# Fitting a nanobody to the FliW surface

An exposed patch of aromatic and aliphatic side chains, interspersed with backbone polar groups and bordered by aspartates, poses a mixed chemical problem: a binder has to match its shape while compensating for the water it displaces. The site here was such a patch on the flagellar assembly factor FliW from a Thermoleophilia bacterium. All structures and effects on binding were computed, and none was measured.

The target sequence: MTTIQVESTRFGPFDVESEIVLHFPQGMIGFPRQSDYVLIKQRDDSVFLWLHSTTDASLAFPVVLPWAFYWDYEVKLSDDDLGSIEVLNASQISILCVVNVGSDVRQGTINLFSPIVINNDNRTAKQVINTADGYSTRDRLFKAAGDPTPVAMHEGESRNVAILTQAA

The starting nanobody: QVQLVESGGGLVQPGGSLRLSCAASGFTFRDYNMNWYRQVPGQGLEWVTSILVIDITHYADSVKGRFTVSRDNPKSTVSLQMNSLKPEDTGVYYCMARSVLQYGLKHWGQGTQVTVSS

Modelled complex:
Amino acid sequence: MTTIQVESTRFGPFDVESEIVLHFPQGMIGFPRQSDYVLIKQRDDSVFLWLHSTTDASLAFPVVLPWAFYWDYEVKLSDDDLGSIEVLNASQISILCVVNVGSDVRQGTINLFSPIVINNDNRTAKQVINTADGYSTRDRLFKAAGDPTPVAMHEGESRNVAILTQAA
Amino acid sequence: QVQLVESGGGLVQPGGSLRLSCAASGFTFRDYNMNWYRQVPGQGLEWVTSILVIDITHYADSVKGRFTVSRDNPKSTVSLQMNSLKPEDTGVYYCMARSVLQYGLKHWGQGTQVTVSS
Repeated sequence: MTTIQVESTRFGPFDVESEIVLHFPQGMIGFPRQSDYVLIKQRDDSVFLWLHSTTDASLAFPVVLPWAFYWDYEVKLSDDDLGSIEVLNASQISILCVVNVGSDVRQGTINLFSPIVINNDNRTAKQVINTADGYSTRDRLFKAAGDPTPVAMHEGESRNVAILTQAA
Repeated sequence: QVQLVESGGGLVQPGGSLRLSCAASGFTFRDYNMNWYRQVPGQGLEWVTSILVIDITHYADSVKGRFTVSRDNPKSTVSLQMNSLKPEDTGVYYCMARSVLQYGLKHWGQGTQVTVSS
């Protein structure tokens, strides 16, 4: 079991096990040379996480689990994107979305157009284009008042998401 | 093992009230959006209400103002207070948990019967 130390201007240095590192072969959009990240959860009950670079102490993206805010979020992904991170079936994947949250969380936005797809089996990830209609890079984080689209009685496949927190 | 157990159904007269409860075990309750569905005679399965992990609630138009959903994370329960019941509310009510962590993961209860009849 191998540990690595991550430097952070936000959190100070911390150790993680190398097995939890997410590898982005093409990086995040705008950061193609930063390929290795860890997910940090400051509180066990939070739906907000930090996707923190393991090699750039100042680089982190605030992310959320999109279904915590958009219970009816629809994701349509290309075969090319899934192939590039070796996804063979949907049971392998978890999804995160980058958020922009200032001092008033109610004014925050979520990027539902370019979600992060994680292959849980090999810990590779990619920020991709969601081809489902009606989403933008700056949707409201708290969905506006109105009736939700009913959750259909369609069968979905089970997925396991490894969400790792900084050890105390 | 994962389990969702609904209770509190029964026979009630129009205009009456019932409170349904759904007890969950075998999974981390706070990581699931909780939902109520109903199977109404002569109709398919109908979504009734949802309560998200962030405590935001949503209701079908047919029940707004009459039904109130709530959750108790320490007790791993979700409740549905049903007031001003109508014969159209008759059906089998199901609790459903949908994970916000794992794509497509959901669990269903076995249902509880609600009958609104004079």

Residues are numbered sequentially along each chain, without an antibody numbering scheme. In the starting model, Arg30 and Asn33 of the nanobody's CDR1 hydrogen-bonded to the target backbone at Asp44 and Trp67, respectively. In CDR2, Leu52 and His58 lay against target Trp71, Val53 against Ala68, and Ile54 against Val47 and Phe69. In CDR3, Val100 met target Trp67, Leu101 met Leu65, and Tyr103 met Trp67 and Ala90.

## 1. Asn33Asp

Asn33Asp, in CDR1, was predicted to be severely damaging, and the starting design remained the reference. The asparagine had hydrogen-bonded to the backbone of target Trp67, whereas the variant could not be placed reliably. Aspartate has nearly the same shape but is charged and lacks the amide donor, so it would probably be a poor partner for a backbone carbonyl.

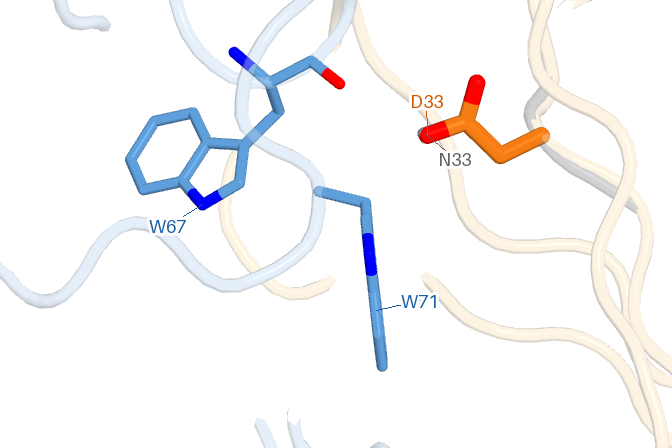
Asn33Asp laid onto the earlier pose near target Trp67 and Trp71, with the old side chain gray, the new one orange and target residues blue. Only one of the repeated predictions is pictured each time, with dashes for its possible hydrogen bonds; the discussion ignores those that don't recur across predictions.

## 2. Ile56Val

Predicted affinity increased with Ile56Val in CDR2, which became the reference. Isoleucine had only grazed target Phe142, while valine rested against Asp147 and Pro148 in a target loop. The nanobody also shifted, so the smaller side chain may have helped by letting the whole binder settle differently.

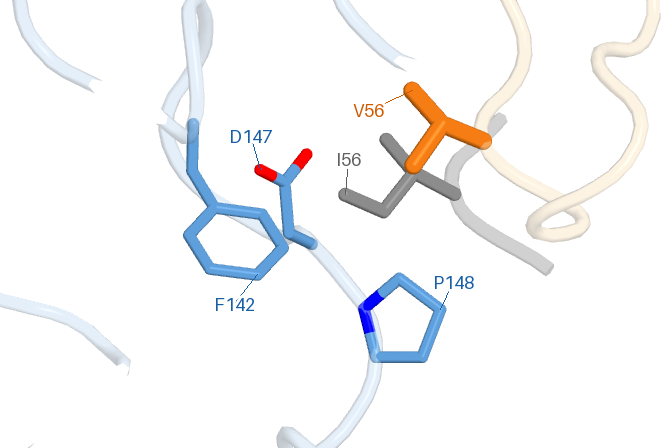
Ile56Val with target Phe142, Asp147 and Pro148.

## 3. Leu52Lys

The CDR2 substitution Leu52Lys brought a large predicted loss and was discarded. Leucine had nestled against target Phe69 and Trp71; with lysine, the binding arrangement became uncertain. A plausible cause is the cost of stripping water from a charged amine in an apolar setting.

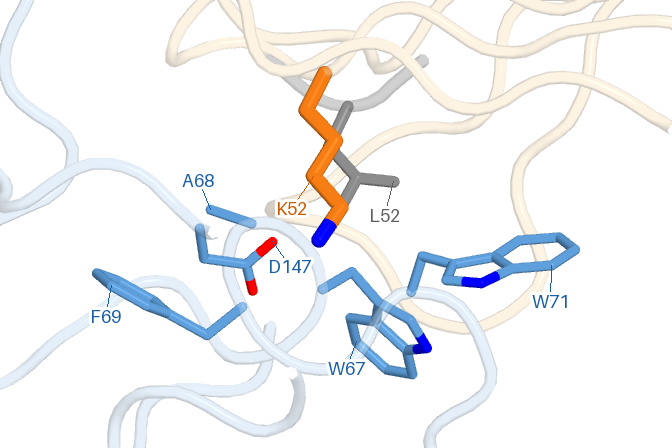
Leu52Lys among target Trp67, Ala68, Phe69 and Trp71.

## 4. Ile54Gly

With Ile54Gly, the nanobody was expected to be a much weaker binder, so the reference stood. This CDR2 isoleucine had covered target Val47, Ala68 and Phe69, and no dependable complex emerged without it. Glycine offers no side chain to bury and frees the backbone, either of which could have undermined the loop's fit.

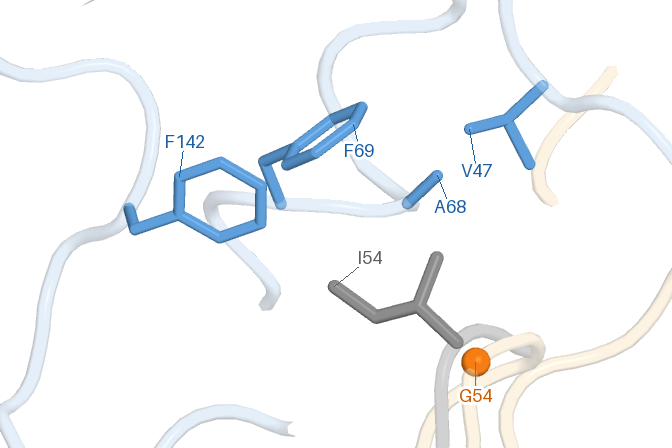
Ile54Gly laid onto the earlier pose, with target Val47, Ala68 and Phe69.

## 5. Tyr103Arg

Tyr103Arg, in CDR3, was predicted to be very harmful and was dropped. Tyrosine had contacted target Trp67, Val75, Ala90, Ile93 and Ile95, and its backbone had hydrogen-bonded to that of Ile93. The variant had no well-defined placement. Arginine could in principle make the same backbone bond, which suggests that the ring's fit among apolar groups was what mattered.

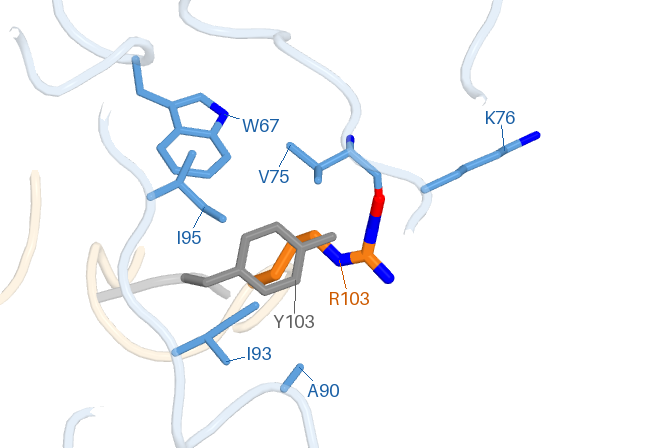
Tyr103Arg with target Trp67, Val75, Ala90, Ile93 and Ile95.

## 6. Gln102Ile

Gln102Ile gave a predicted gain and joined Val56 in the reference. This CDR3 position traded a hydrogen bond to the backbone of target Ser91 for packing against Ser91 and Ala167, while binder Ile54 picked up target Pro150. A surface hydrogen bond competes with water, so the added packing may have been worth more than the bond given up.

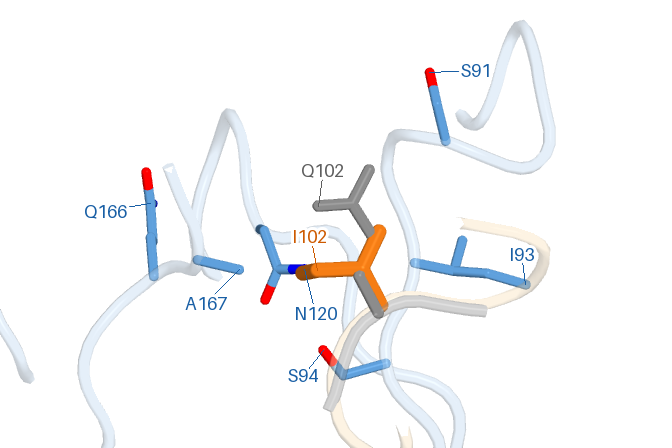
Gln102Ile near target Ser91, Ile93, Asn120 and Ala167.

## 7. Leu52Pro

Predicted affinity decreased sharply with Leu52Pro, and leucine was retained. In the current reference it leaned on target Trp71, but the proline variant could not be positioned with any certainty. Proline is uncharged, so charge could not be the only hazard here; its short reach and constrained backbone probably suited CDR2 poorly.

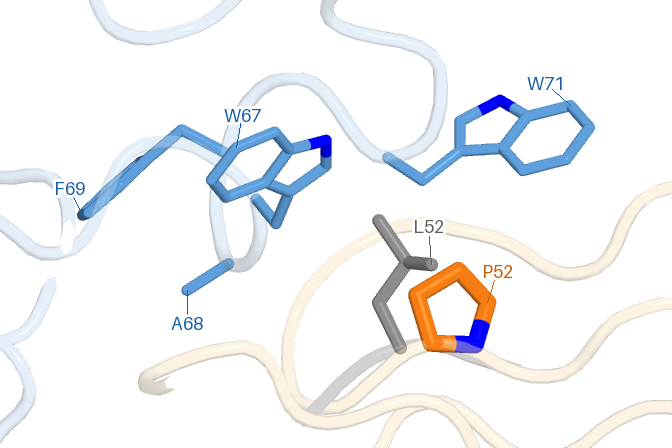
Leu52Pro with target Trp67, Ala68, Phe69 and Trp71.

## 8. Arg30Tyr

The CDR1 variant Arg30Tyr was expected to be a weaker binder and was set aside. Arginine had made only glancing contact with target Asp44, whereas tyrosine lay against both Asp44 and Asp45. The added contact does not explain the loss, but a positive charge may have been more useful than a ring beside these carboxylates.

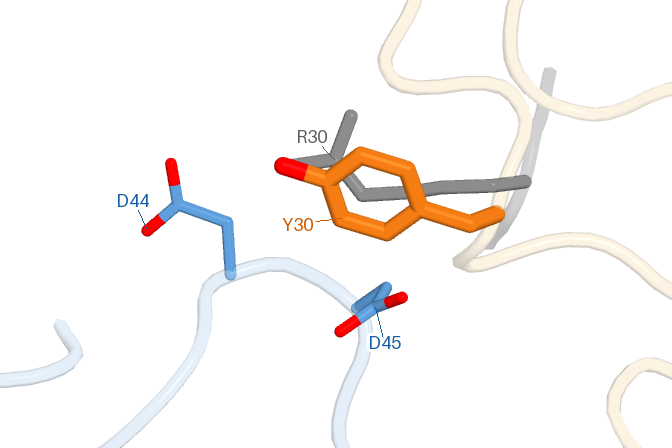
Arg30Tyr beside target Asp44 and Asp45.

## 9. Ile102His

A large predicted loss followed Ile102His, so isoleucine stayed. Histidine hydrogen-bonded to target Asn120 in place of the packing against Ser91 and Ala167, and over in CDR2, binder Ile54 lost target Val47 and Ala68. As with glutamine, a polar bond from this position seemed a poor exchange for apolar contact.

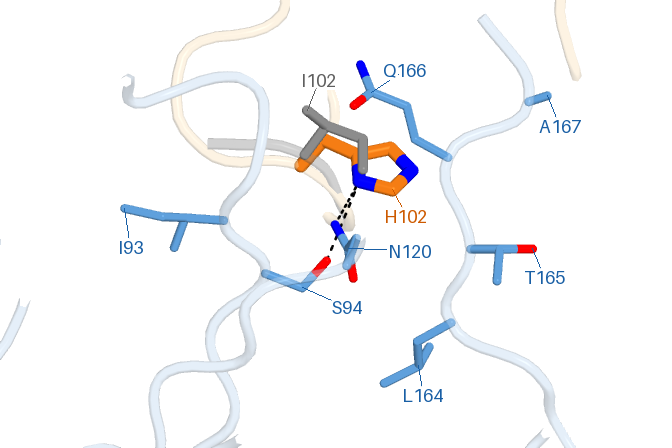
Ile102His with target Ile93, Ser94, Asn120 and Ala167.

## 10. Gly26Met

Gly26Met was predicted to be harmless but offered no clear gain, and it was not carried forward. The CDR1 glycine had no persistent contact with FliW, and methionine merely brushed the target's terminal Ala168. The position was probably too peripheral to matter much.

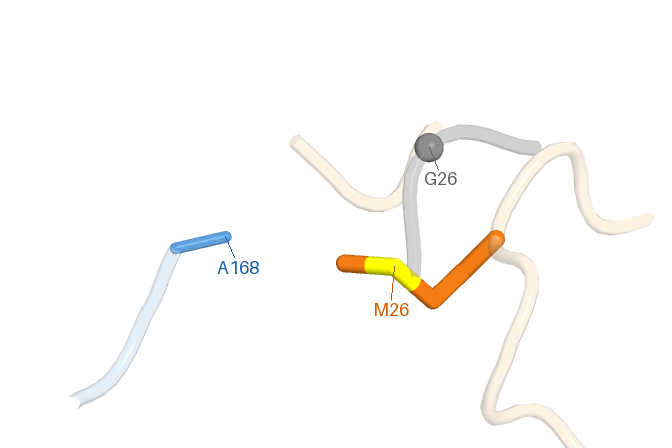
Gly26Met and target Ala168.

## 11. Leu101Phe

Predicted affinity decreased with Leu101Phe in CDR3, leaving the reference unchanged. Phenylalanine preserved both the contact with target Leu65 and the backbone hydrogen bond to target Ser94, and it also reached Leu164 of FliW. These contacts give no evident reason for the decrease, although a rigid ring may have fitted less comfortably than leucine.

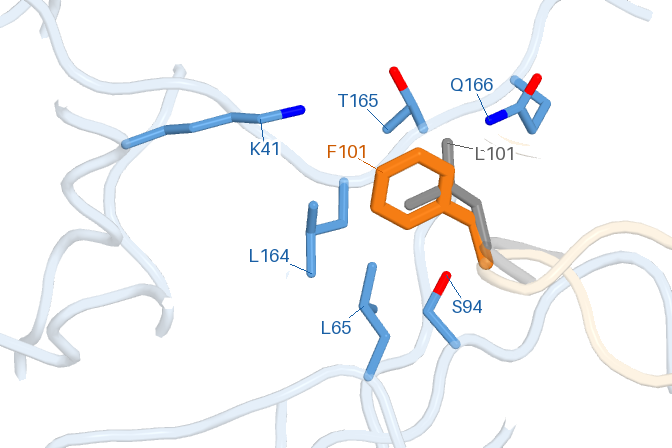
Leu101Phe with target Leu65, Ser94 and Leu164.

## 12. His58Tyr/Ile102Ser

Together, His58Tyr/Ile102Ser were predicted to be highly damaging, and neither was kept. In CDR2, Tyr58 maintained histidine's contact with target Trp71 and added packing against target Lys143, along with a hydrogen bond to its backbone. In CDR3, Ser102 gave up target Ser91 and Ala167 and only skimmed Ile93 and Leu164.

The nanobody moved as well. Its Ile54 left target Val47, Ala68 and Pro150; its Ile54 and Val56 met target Phe142; and its Val100 reached target Ala68. Blaming the loss of Ile102 would agree with steps 6 and 9, but neither substitution was tried alone.

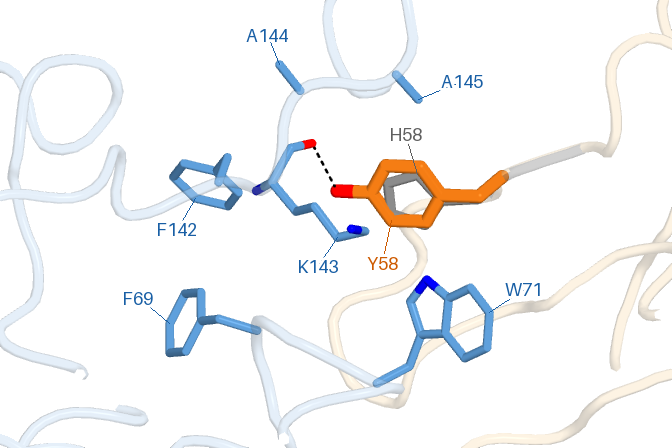
His58Tyr, with the old binder laid onto the new pose, near target Trp71, Phe142 and Lys143.

## 13. Ser50Asn/Val100Ile

The pair Ser50Asn/Val100Ile was predicted to be advantageous, and both entered the reference. In CDR2, Asn50 remained at the fringe of target Trp71, as serine had been. In CDR3, Ile100 extended valine's contact with target Trp67 to include Leu65 and Ala68. Fuller coverage of this apolar patch is a plausible explanation, though the contributions of the two substitutions were not separated.

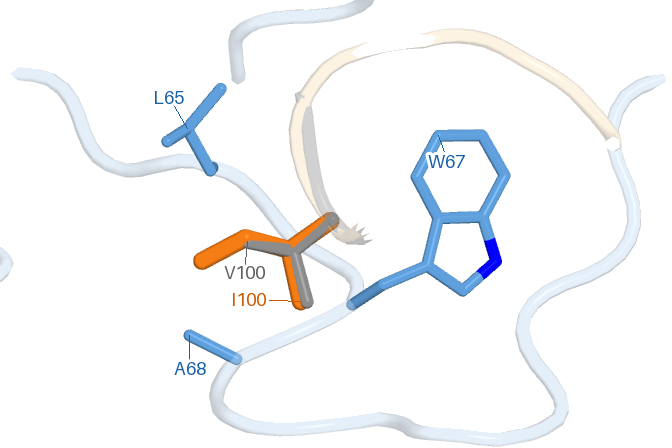
Val100Ile with target Leu65, Trp67 and Ala68.

## 14. Asn50Tyr

Asn50Tyr was expected to make a far weaker binder and was rejected. Where asparagine had scarcely reached target Trp71, tyrosine both hydrogen-bonded to it and pressed against it. However, the binder's His58 and framework Trp47 lost that same tryptophan, and its Ile54 lost target Ala68. The large ring apparently gained its contact by displacing its neighbours.

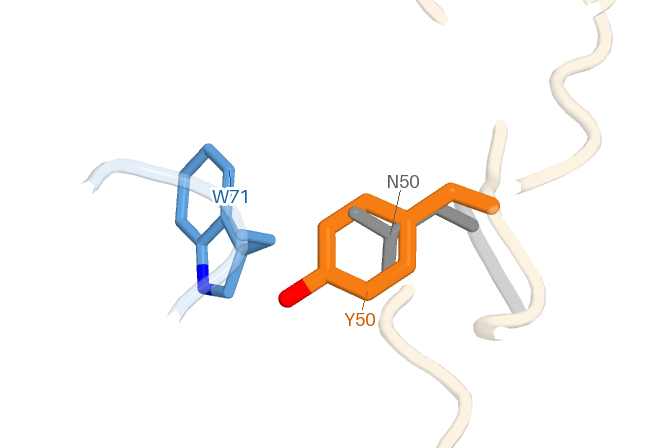
Asn50Tyr beside target Trp71.

## 15. Ile54Pro

Ile54Pro produced a steep predicted loss, and the reference held. Isoleucine had spanned target Val47, Ala68, Phe69 and Pro150, while the variant yielded no trustworthy binding geometry. Proline and glycine both reduce side-chain reach and alter backbone preferences, so the two results at this position could reflect lost packing, a distorted loop or both.

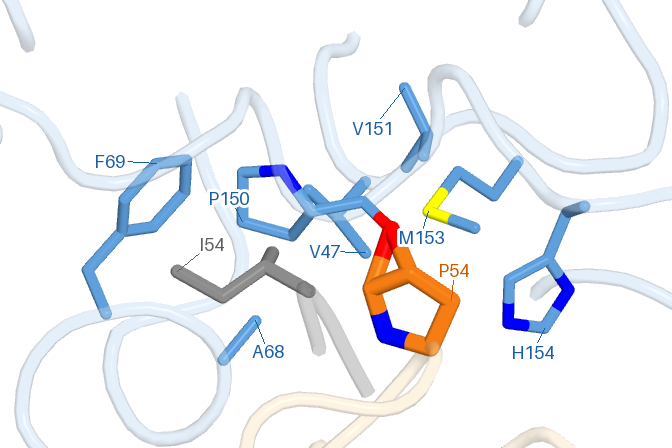
Ile54Pro with target Val47, Ala68, Phe69 and Pro150.

## 16. Asp55Ser

Asp55Ser, in CDR2, was predicted to be tolerated, with essentially no change, and was not adopted. Both side chains made only marginal contact with target Pro148. The negative charge therefore seemed to matter little, even between two binder residues that engaged the target.

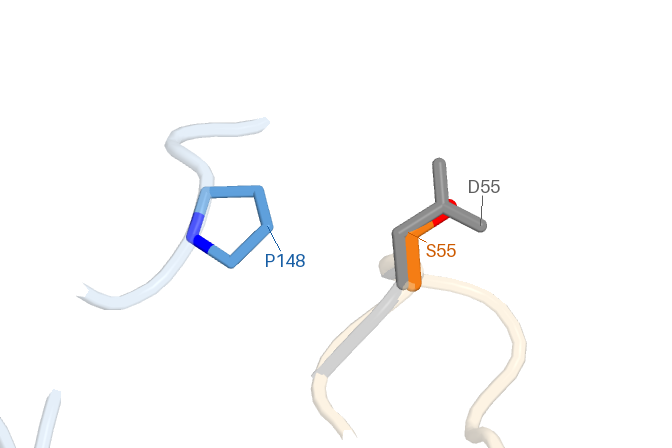
Asp55Ser near target Pro148.

## 17. Leu52Trp

With Leu52Trp, predicted affinity decreased greatly, and leucine again stayed. Its contact with target Trp71 gave way to a complex too uncertain to interpret. Tryptophan is hydrophobic but much bulkier; taken with lysine and proline, this suggested that the position depended on leucine's size and shape as well as its apolar character.

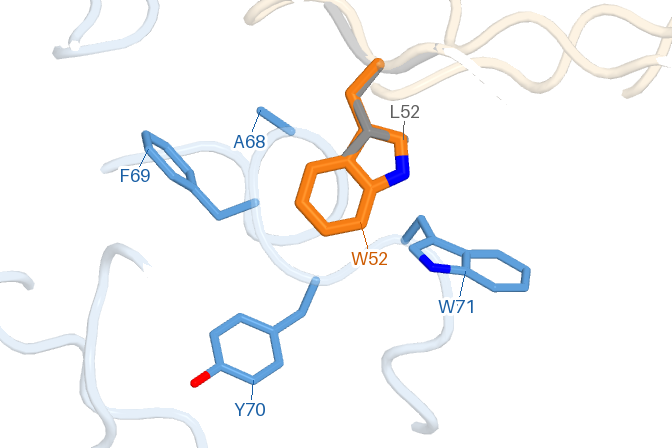
Leu52Trp laid onto the earlier pose, with target Phe69, Tyr70 and Trp71.

## The resulting design

The best design was the reference from step 13, carrying Ser50Asn/Ile56Val/Val100Ile/Gln102Ile. It was expected to be a much stronger binder than the starting nanobody, and its interface was modelled with confidence.

Its sequence: QVQLVESGGGLVQPGGSLRLSCAASGFTFRDYNMNWYRQVPGQGLEWVTNILVIDVTHYADSVKGRFTVSRDNPKSTVSLQMNSLKPEDTGVYYCMARSILIYGLKHWGQGTQVTVSS

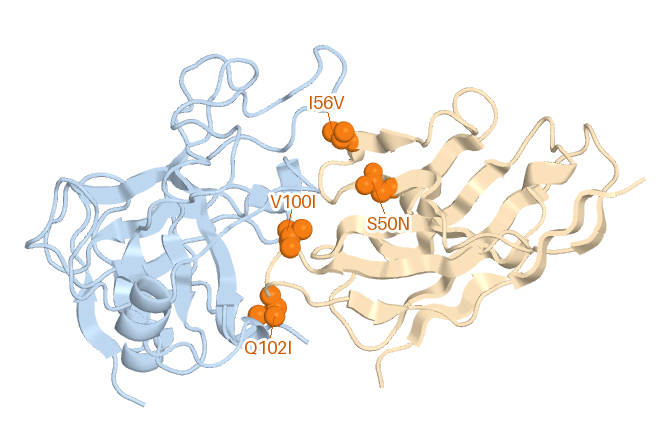
The whole final complex, with the target pale blue, the binder pale orange and side chains that differ from the start as orange spheres.

## What FliW wants from a binder

The predictions favored closely fitted apolar side chains around the target stretch from Leu65 to Trp71. In CDR2, that meant Leu52 against target Trp71, supported by binder Trp47 and His58, with a modest side chain at position 50 to leave them room. It also meant Ile54 across target Val47, Ala68, Phe69 and Pro150, and the compact Val56 against target Asp147 and Pro148.

In CDR3, they favored aliphatic residues followed by an aromatic one: Ile100 and Leu101 around target Leu65, Ile102 against target Ser91, and Tyr103 among target Trp67, Ala90 and Ile93. The preferred hydrogen bonds were mostly to the target backbone, from binder Arg30 to Asp44, from the neutral amide of binder Asn33 to Trp67, and from binder Tyr103 to Val75 and Ile93.

The predictions argued against charge at binder positions 33, 52 and 103, proline at 52 or 54, glycine at 54, polar residues at 102, and aromatic replacements at 30, 50, 52 and 101. Positions 26 and 55 were indifferent to the one substitution tried at each. Added contacts or hydrogen bonds did not by themselves raise predicted affinity, least of all when the existing packing around binder Ile54 or target Trp71 was lost.